# Designing a nanobody against a DUF3343 domain

The target is a DUF3343 domain-containing protein from Aminiphilus, and the sequence used may be just one domain of it.

Target sequence: MPLTSVPWVYALFVTASDGMRLAAELKRRGTACTLCPTPRHLAKSCGLALRFAPEDEAAVRAAASSVAVEARYVREASEERGLAP

Starting nanobody (VHH): QVQLVETGGGLVQPGGSLRLSCTASGFTISGLILTWYRQAPGKQRELVAVIMEKPNFTNYTDSVRGRFTISRDNTKNMVYLQMNSLKPEDTAVYYCNVFLSNSWGQGTQVTVSS

Co-folded model of the target and the binder:
């Protein structure tokens, strides 16, 4: 049985600088996250995104507020089991 | 002991080119996210370029996209910024850094004037 993919949340930014600033703040707080290229299937952005687990979204949003970074959050659709949200 | 030293700055005319170099010592850059920032007189330090190794990825601030190229040479432990089609608004002190490092070098001055 292959492991189902775990959905990620991506924070998308107007500028790469905003992405770097949020990532630095999250690392200071010890919140796991990964800077990555924006996945090609997601909405247009500056091309740099921040990927994190859905359970960390509240912490990520709090960090973004604290450093005045505006981000759009996109969760990958994950239908590993079942057919409806 | 951990150091980043920027070189290659200078005075150039608009339209000119410069190649900046950044030498890392005391640590290896392999696997690290590397950046160039710049700070113009009276302005905040701003991101210019970023390079990641896994995945292989580069990105740039909009004002330099298409004109500047960041690159790395892990065997020489060096990071570069090729700057083409330089404009007066590119005048700044340029710094390289490792993402999440608080240790900044002295930078290298780039002055673009006619």
């Amino acid at each position: 049985m292959p492991l189902t993919s775990v959905p990620w949340v991506y924070a998308l930014f107007v500028t790469a600088s905003d992405g770097m600033r949020l990532a630095a703040e999250l690392k200071r707080r010890g919140t796991a996250c990964t800077l990555c290229p924006t996945p090609r299937h997601l909405a247009k952005s500056c091309g740099l995104a921040l990927r994190f687990a859905p359970e960390d979204e509240a912490a990520v949003r709090a960090a973004a507020s604290s450093v005045a970074v505006e981000a759009r959050y996109v969760r990958e659709a994950s239908e590993e089991r079942g057919l409806a949200p | 002991q951990v150091q980043l030293v920027e070189t290659g700055g200078g005075l150039v005319q608009p339209g000119g080119s410069l190649r900046l170099s950044c030498t890392a010592s005391g640590f290896t850059i392999s696997g690290l996210i590397l950046t160039w920032y710049r700070q113009a007189p009276g302005k905040q330090r701003e991101l210019v370029a970023v390079i990641m190794e896994k995945p292989n990825f580069t990105n740039y601030t909009d004002s330099v996209r298409g004109r500047f190229t960041i690159s790395r040479d892990n065997t020489k432990n060096m990071v570069y910024l090729q700057m083409n089609s330089l404009k007066p608004e590119d005048t700044a002190v340029y710094y390289c850094n490792v993402f999440l490092s608080n240790s900044w070098g002295q930078g290298t001055q780039v002055t673009v004037s006619s």

The site combines a helix face (including A16, S17, M20, A23, A24 and K27), a strand running from T34 to P37, and nearby C33, G47 and L48. Numbering is sequential along each chain, with no antibody scheme applied.

All structures and binding changes here are computer predictions, not lab measurements. Each step is compared with the parent sequence, meaning the best design up to that point, and every change is made in the binder.

## 1. F99L

Given F99L, the model would expect much weaker binding. In the parent sequence, CDR3 residue F99 rests against the target's M20, A23 and L35, bridging helix and strand. With leucine, no reliable bound arrangement emerges. Leucine is still hydrophobic, so the missing ingredient may be the broad, flat ring.

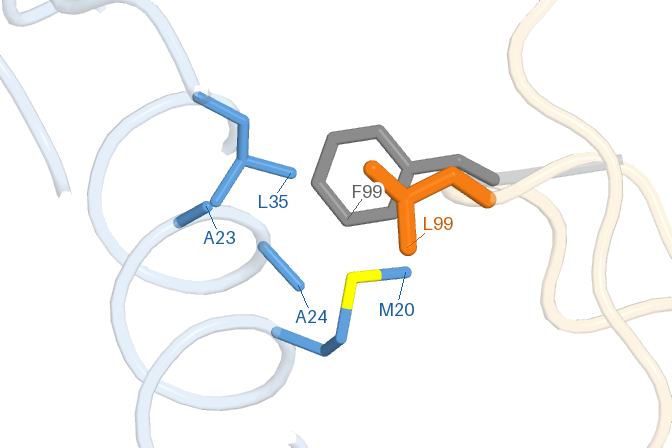
F99L overlaid on the parent's pose near target M20, A23, A24 and L35, with the old side chain gray, the new one orange and target residues blue. Only one of the repeated predictions is pictured each time, with dashes for its possible hydrogen bonds; some don't hold up in repeat predictions, and the text doesn't count them.

## 2. T35D

The T35D variant should bind far less tightly than the parent sequence. The binder's T35, in CDR1, only grazes target M20, yet with aspartate the complex cannot be modelled confidently. A charge beside that nonpolar side chain is probably costly to shield from water.

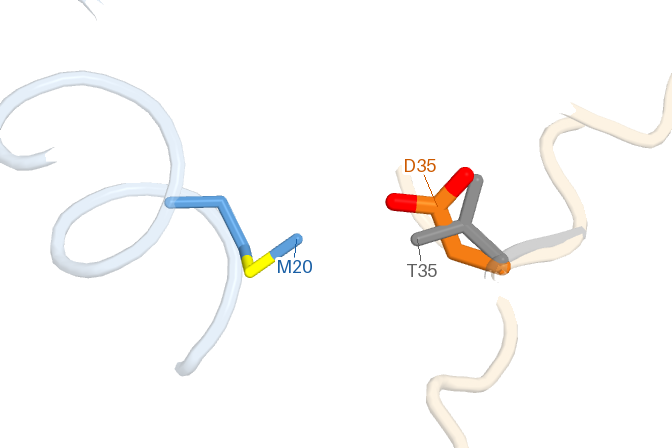
T35D overlaid on the parent's pose, with target M20.

## 3. I33Y and F99M

For the I33Y and F99M variant, predicted affinity falls sharply. Both original residues, I33 in CDR1 and F99 in CDR3, touch target L35, and the variant has no dependable pose. One change adds bulk while the other swaps a ring for a flexible chain, and their effects can't be separated.

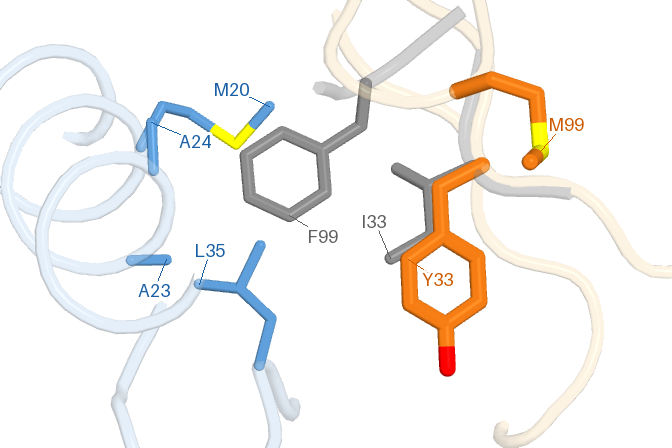
I33Y and F99M overlaid on the parent's pose, with target M20, A23, A24 and L35.

## 4. V50L and M52L

If V50L and M52L are applied, predicted binding goes up. In CDR2, V50 touches target M20, while the longer L50 reaches both M20 and L48. L52 keeps methionine's contact with target C36 but loses L35. Fuller hydrophobic packing at position 50 is a plausible explanation, though the gain belongs to the pair. Both changes carry forward.

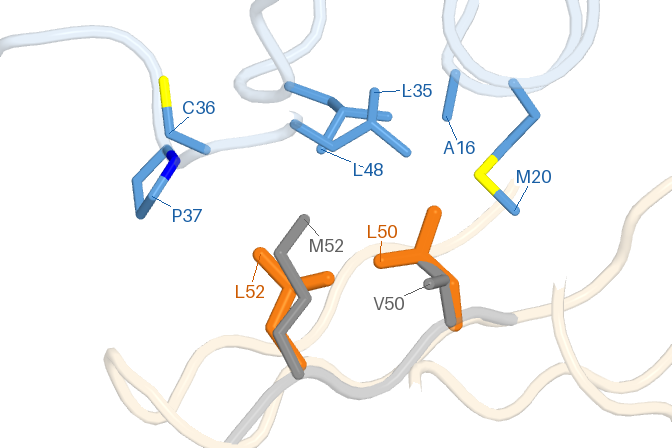
V50L and M52L beside target A16, M20, L35, C36, P37 and L48.

## 5. L50D

The modelled interaction suffers badly with L50D. The leucine sits against target M20 and L48, and with aspartate the binder has no trustworthy placement. This nonpolar patch likely offers nothing to compensate a buried carboxylate.

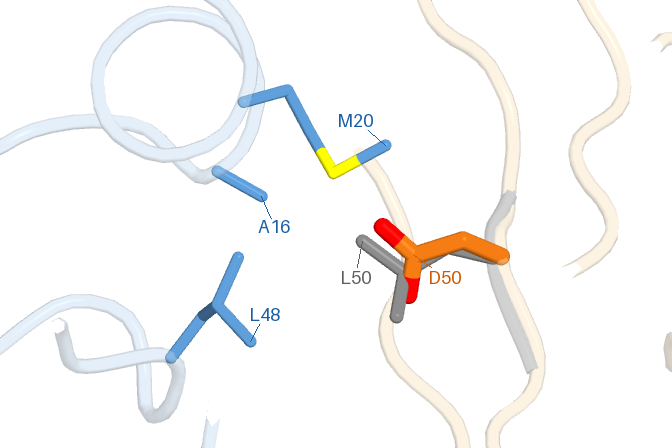
L50D overlaid on the parent's pose, with target A16, M20 and L48.

## 6. P55F

Given P55F, the model would expect improved binding. The CDR2 proline touches only target P37, whereas phenylalanine spreads along T34, C36 and P37. Binder L52 also picks up target L35 and L48. The wider coverage seems to outweigh any repulsion from binder K54 coming near target R51, both positive. P55F joins the parent sequence.

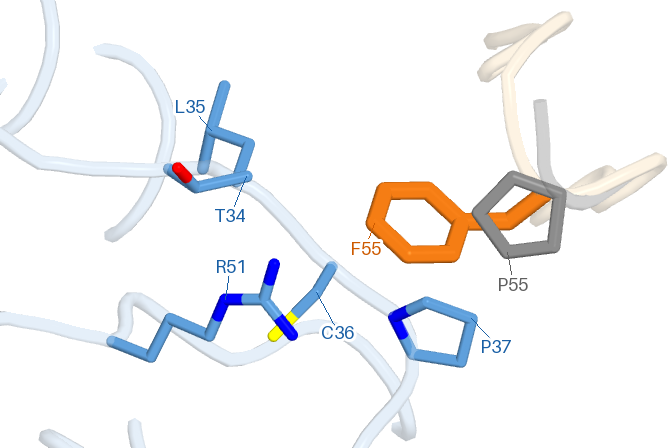
P55F with target T34, L35, C36, P37 and R51.

## 7. L100Q

The L100Q variant should bind more tightly than the parent sequence. In CDR3, L100 lies against target A24 and K27, while glutamine instead hydrogen-bonds to the backbone of target C33.

The pose also shifts. Binder Y37 meets target K27, binder L47 moves from target A16 and S17 to M20, and binder L52 trades target L48 for P37. The benefit may come from this reseating as well as the new bond. L100Q is kept.

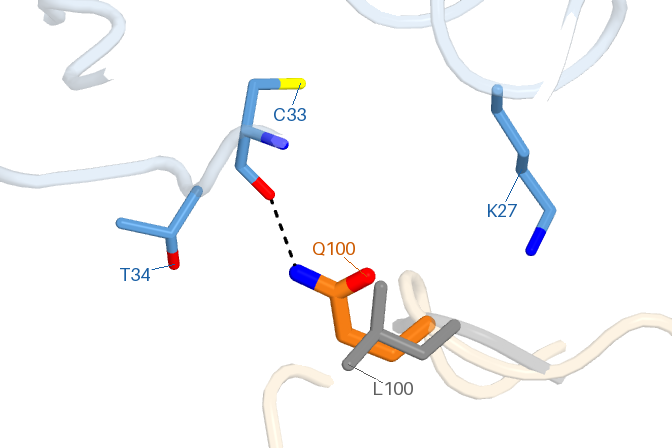
L100Q with target K27, C33 and T34, the old binder overlaid on the new pose.

## 8. F99V

For F99V, predicted affinity drops steeply. F99 now nestles among target A23, K27, C33 and L35, and its backbone hydrogen-bonds to K27. Valine only brushes M20 and K27. The binder shifts, its Y37 leaving target K27 and its F57 leaving target L48, which suggests the ring helps hold the whole pose.

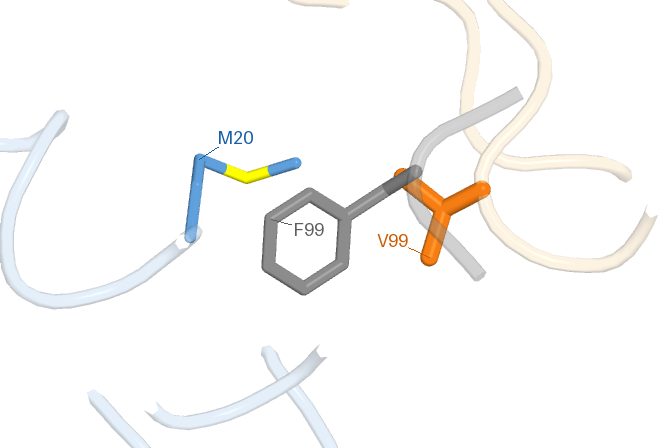
F99V with target M20, the old binder overlaid on the new pose.

## 9. F57H and F99D

If F57H and F99D are applied, expected binding goes down a long way. CDR2 residue F57 normally covers target P37, G47 and L48, while F99 spans helix and strand. The variant yields no credible complex. Both largely nonpolar spots receive more polar side chains, so neither change alone can be blamed.

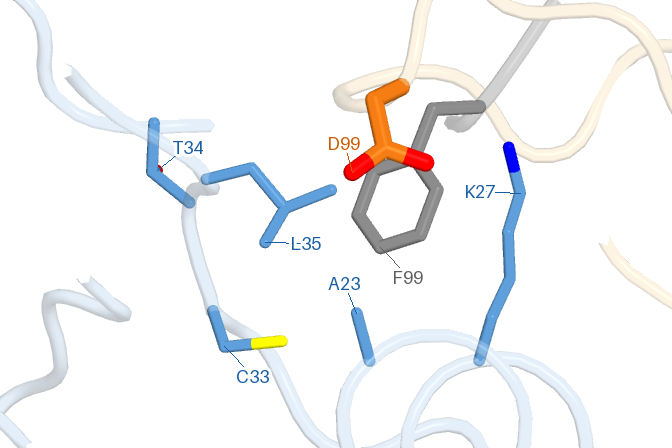
F99D with target A23, K27, C33, T34 and L35.

## 10. L34M and F57Y

The predicted interaction suffers with L34M and F57Y. Binder position 34, in CDR1, has no lasting target contact either way. Y57 keeps phenylalanine's contacts and adds a hydrogen bond to the backbone of target G47. However, packing is lost between binder L52, F55 and F99 and target L35, P37 and K27, respectively. Either change could be responsible, and an extra hydrogen bond is no guarantee of a gain.

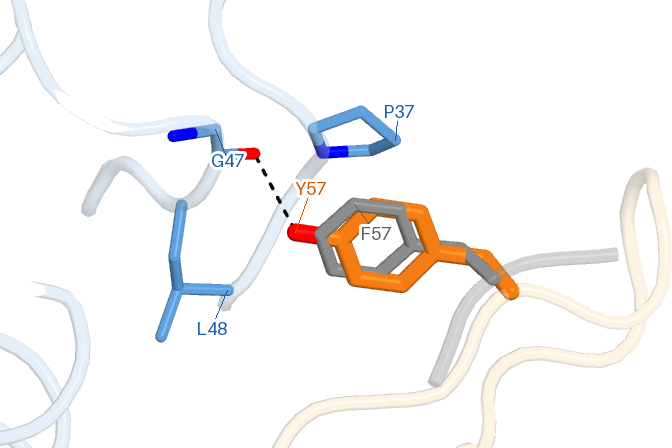
F57Y with target P37, G47 and L48.

## 11. L50V and F57H

Given L50V and F57H, the model would expect diminished binding. V50 keeps target M20 but no longer reaches L48, and H57 keeps target P37 but loses G47 and L48. Binder L52 and N59 move onto L48, apparently without making up the difference, and binder F55 loses target P37. The pair seems to thin the hydrophobic cover here.

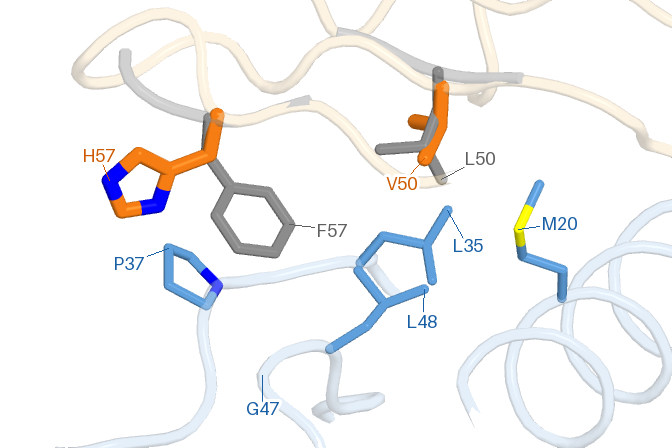
L50V and F57H with target M20, L35, P37, G47 and L48.

## 12. F55N

The F55N variant should bind less tightly than the parent sequence. In the current pose, F55 leans on target P37, while asparagine finds no consistent partner. Aromatic rings stack well on proline, which a small polar amide probably cannot reproduce.

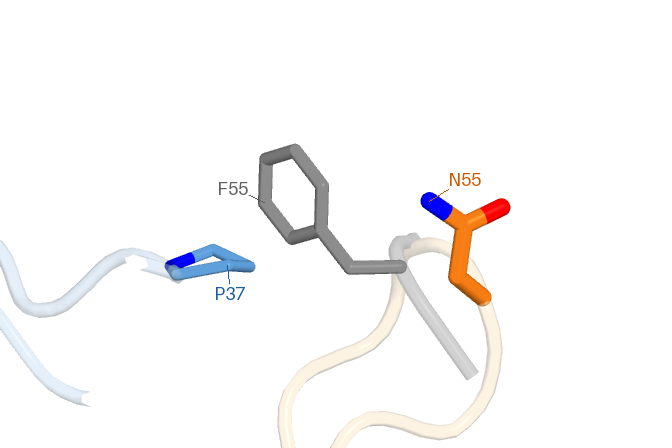
F55N with target P37.

## 13. N59V

For N59V, computed affinity falls. N59, in CDR2, just skims target A16, M20 and L48, and valine sits more firmly against M20 and L48. But binder F57 loses L48, and binder N97 loses its hydrogen bond to target K27. The branched side chain may win local packing at the expense of the overall fit.

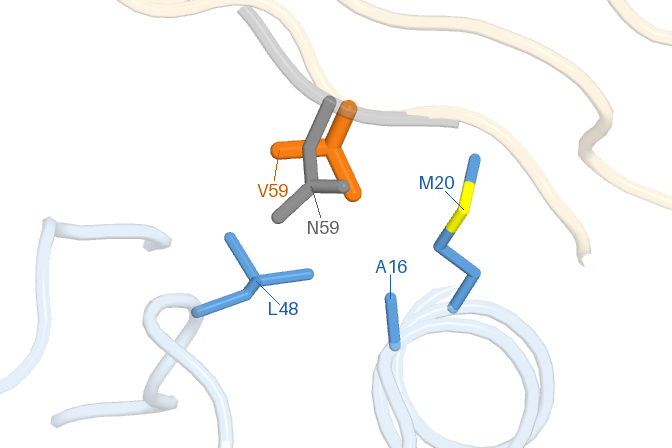
N59V with target A16, M20 and L48.

## 14. F99A

If F99A is applied, predicted binding goes down dramatically. Alanine gives up the ring's contacts with target A23, K27, C33 and L35, plus the backbone bond to K27, and is left grazing M20. The binder slides much as it does with valine, presumably because a methyl group cannot fill the space.

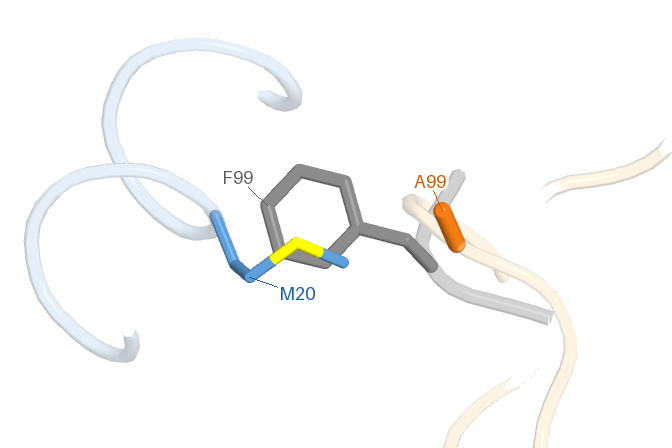
F99A with target M20, the old binder overlaid on the new pose.

## 15. N97P

The modelled interaction is weakened by N97P. The CDR3 asparagine hydrogen-bonds to target K27, while proline makes no regular contact. Binder D62 also loses a hydrogen bond to target S17, and binder L52 leaves target P37. Proline has no side-chain acceptor for the lysine and may also distort the base of the loop.

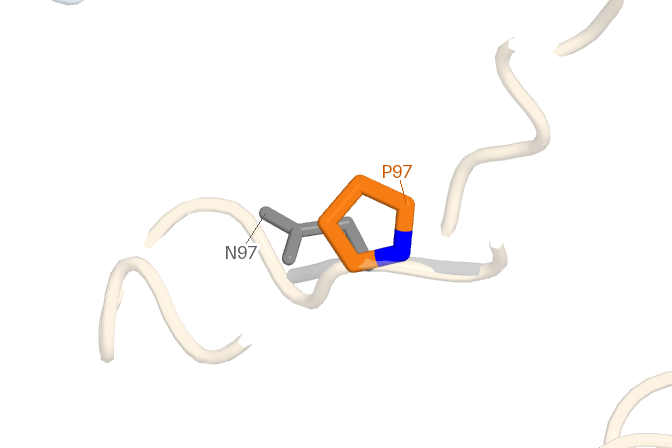
N97P, with the old binder overlaid on the new pose and no target residue near enough to draw.

## 16. F99N

Given F99N, the model would expect weaker binding. Asparagine loses the ring's packing, and the pose shifts, pulling binder Y37 off target K27. The backbone hydrogen bond to K27 survives, which may be why the drop is milder than with valine or alanine. Size and hydrophobicity alone do not explain that order.

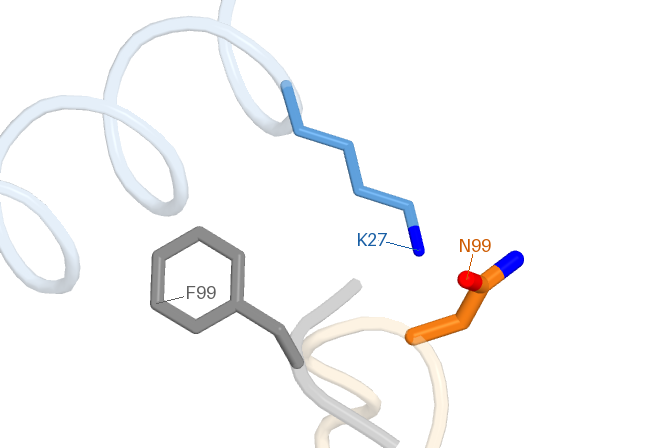
F99N with target K27, the old binder overlaid on the new pose.

## 17. E53G and Q100L

The E53G and Q100L variant should bind less tightly than the parent sequence. Position 53, in CDR2, has no persistent target contact before or after. L100 gives up the bond to target C33 and returns to A24 and K27, and the rearrangement from step 7 reverses. That points toward Q100L, although added flexibility from glycine could contribute.

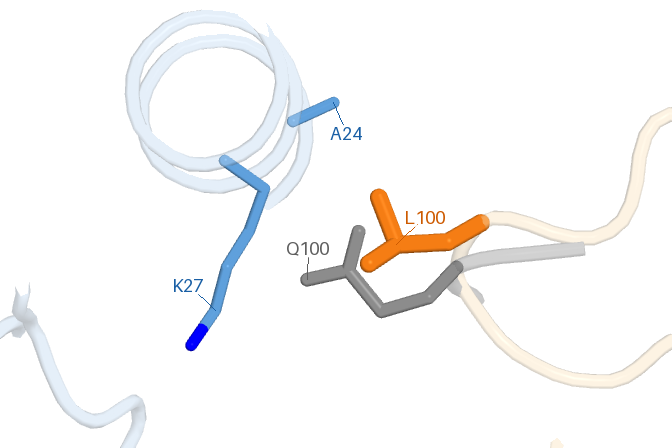
Q100L with target A24 and K27, the old binder overlaid on the new pose.

## 18. F99W

For F99W, predicted affinity stays about level. Tryptophan preserves phenylalanine's contacts, reaches target T34 and hydrogen-bonds to the backbone of target C33. A larger aromatic evidently fits, but the contacts don't explain why these additions bring no clear gain. The parent sequence keeps F99.

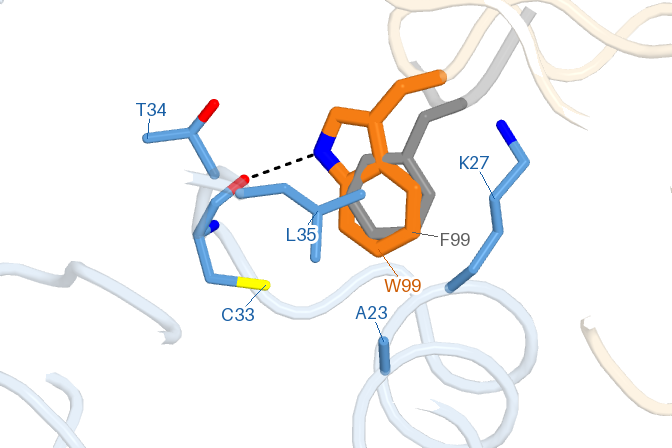
F99W with target A23, K27, C33, T34 and L35.

## What this target wants

The best design comes from step 7 and carries V50L, M52L, P55F and L100Q. It is predicted to bind far better than the starting nanobody, with a confidently modelled interface.

Final sequence: QVQLVETGGGLVQPGGSLRLSCTASGFTISGLILTWYRQAPGKQRELVALILEKFNFTNYTDSVRGRFTISRDNTKNMVYLQMNSLKPEDTAVYYCNVFQSNSWGQGTQVTVSS

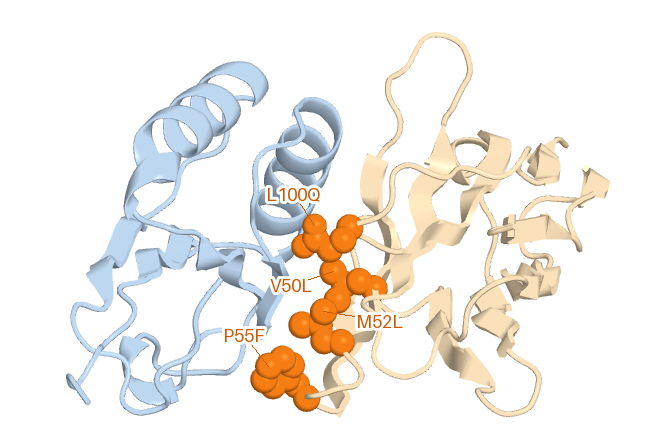
The final complex, with the target pale blue, the binder pale orange and the side chains that differ from the start as orange spheres.

The predictions favor a large aromatic at binder position 99, between the target's helix and strand. Phenylalanine and tryptophan perform alike, and every variant with something smaller there fares worse.

In CDR2, they favor a hydrophobic surface: L50 on target M20 and L48, L52 along target L35 to P37, F55 on P37, and F57 over P37, G47 and L48. The individual contributions of L52 and F57 are not isolated.

Polar contacts appear to set the pose. Binder Q100 bonds to the target's C33 backbone, while N97 and the CDR3 backbone bond to target K27. The framework helps too, with binder Y37 and W104 against target K27, and binder T61 and D62 bonding to target S17.

The predictions argue against aspartate near target M20 (binder positions 35 and 50), asparagine at binder position 55, valine at 59 and proline at 97. An added contact seems worthwhile only when the rest of the interface stays well seated.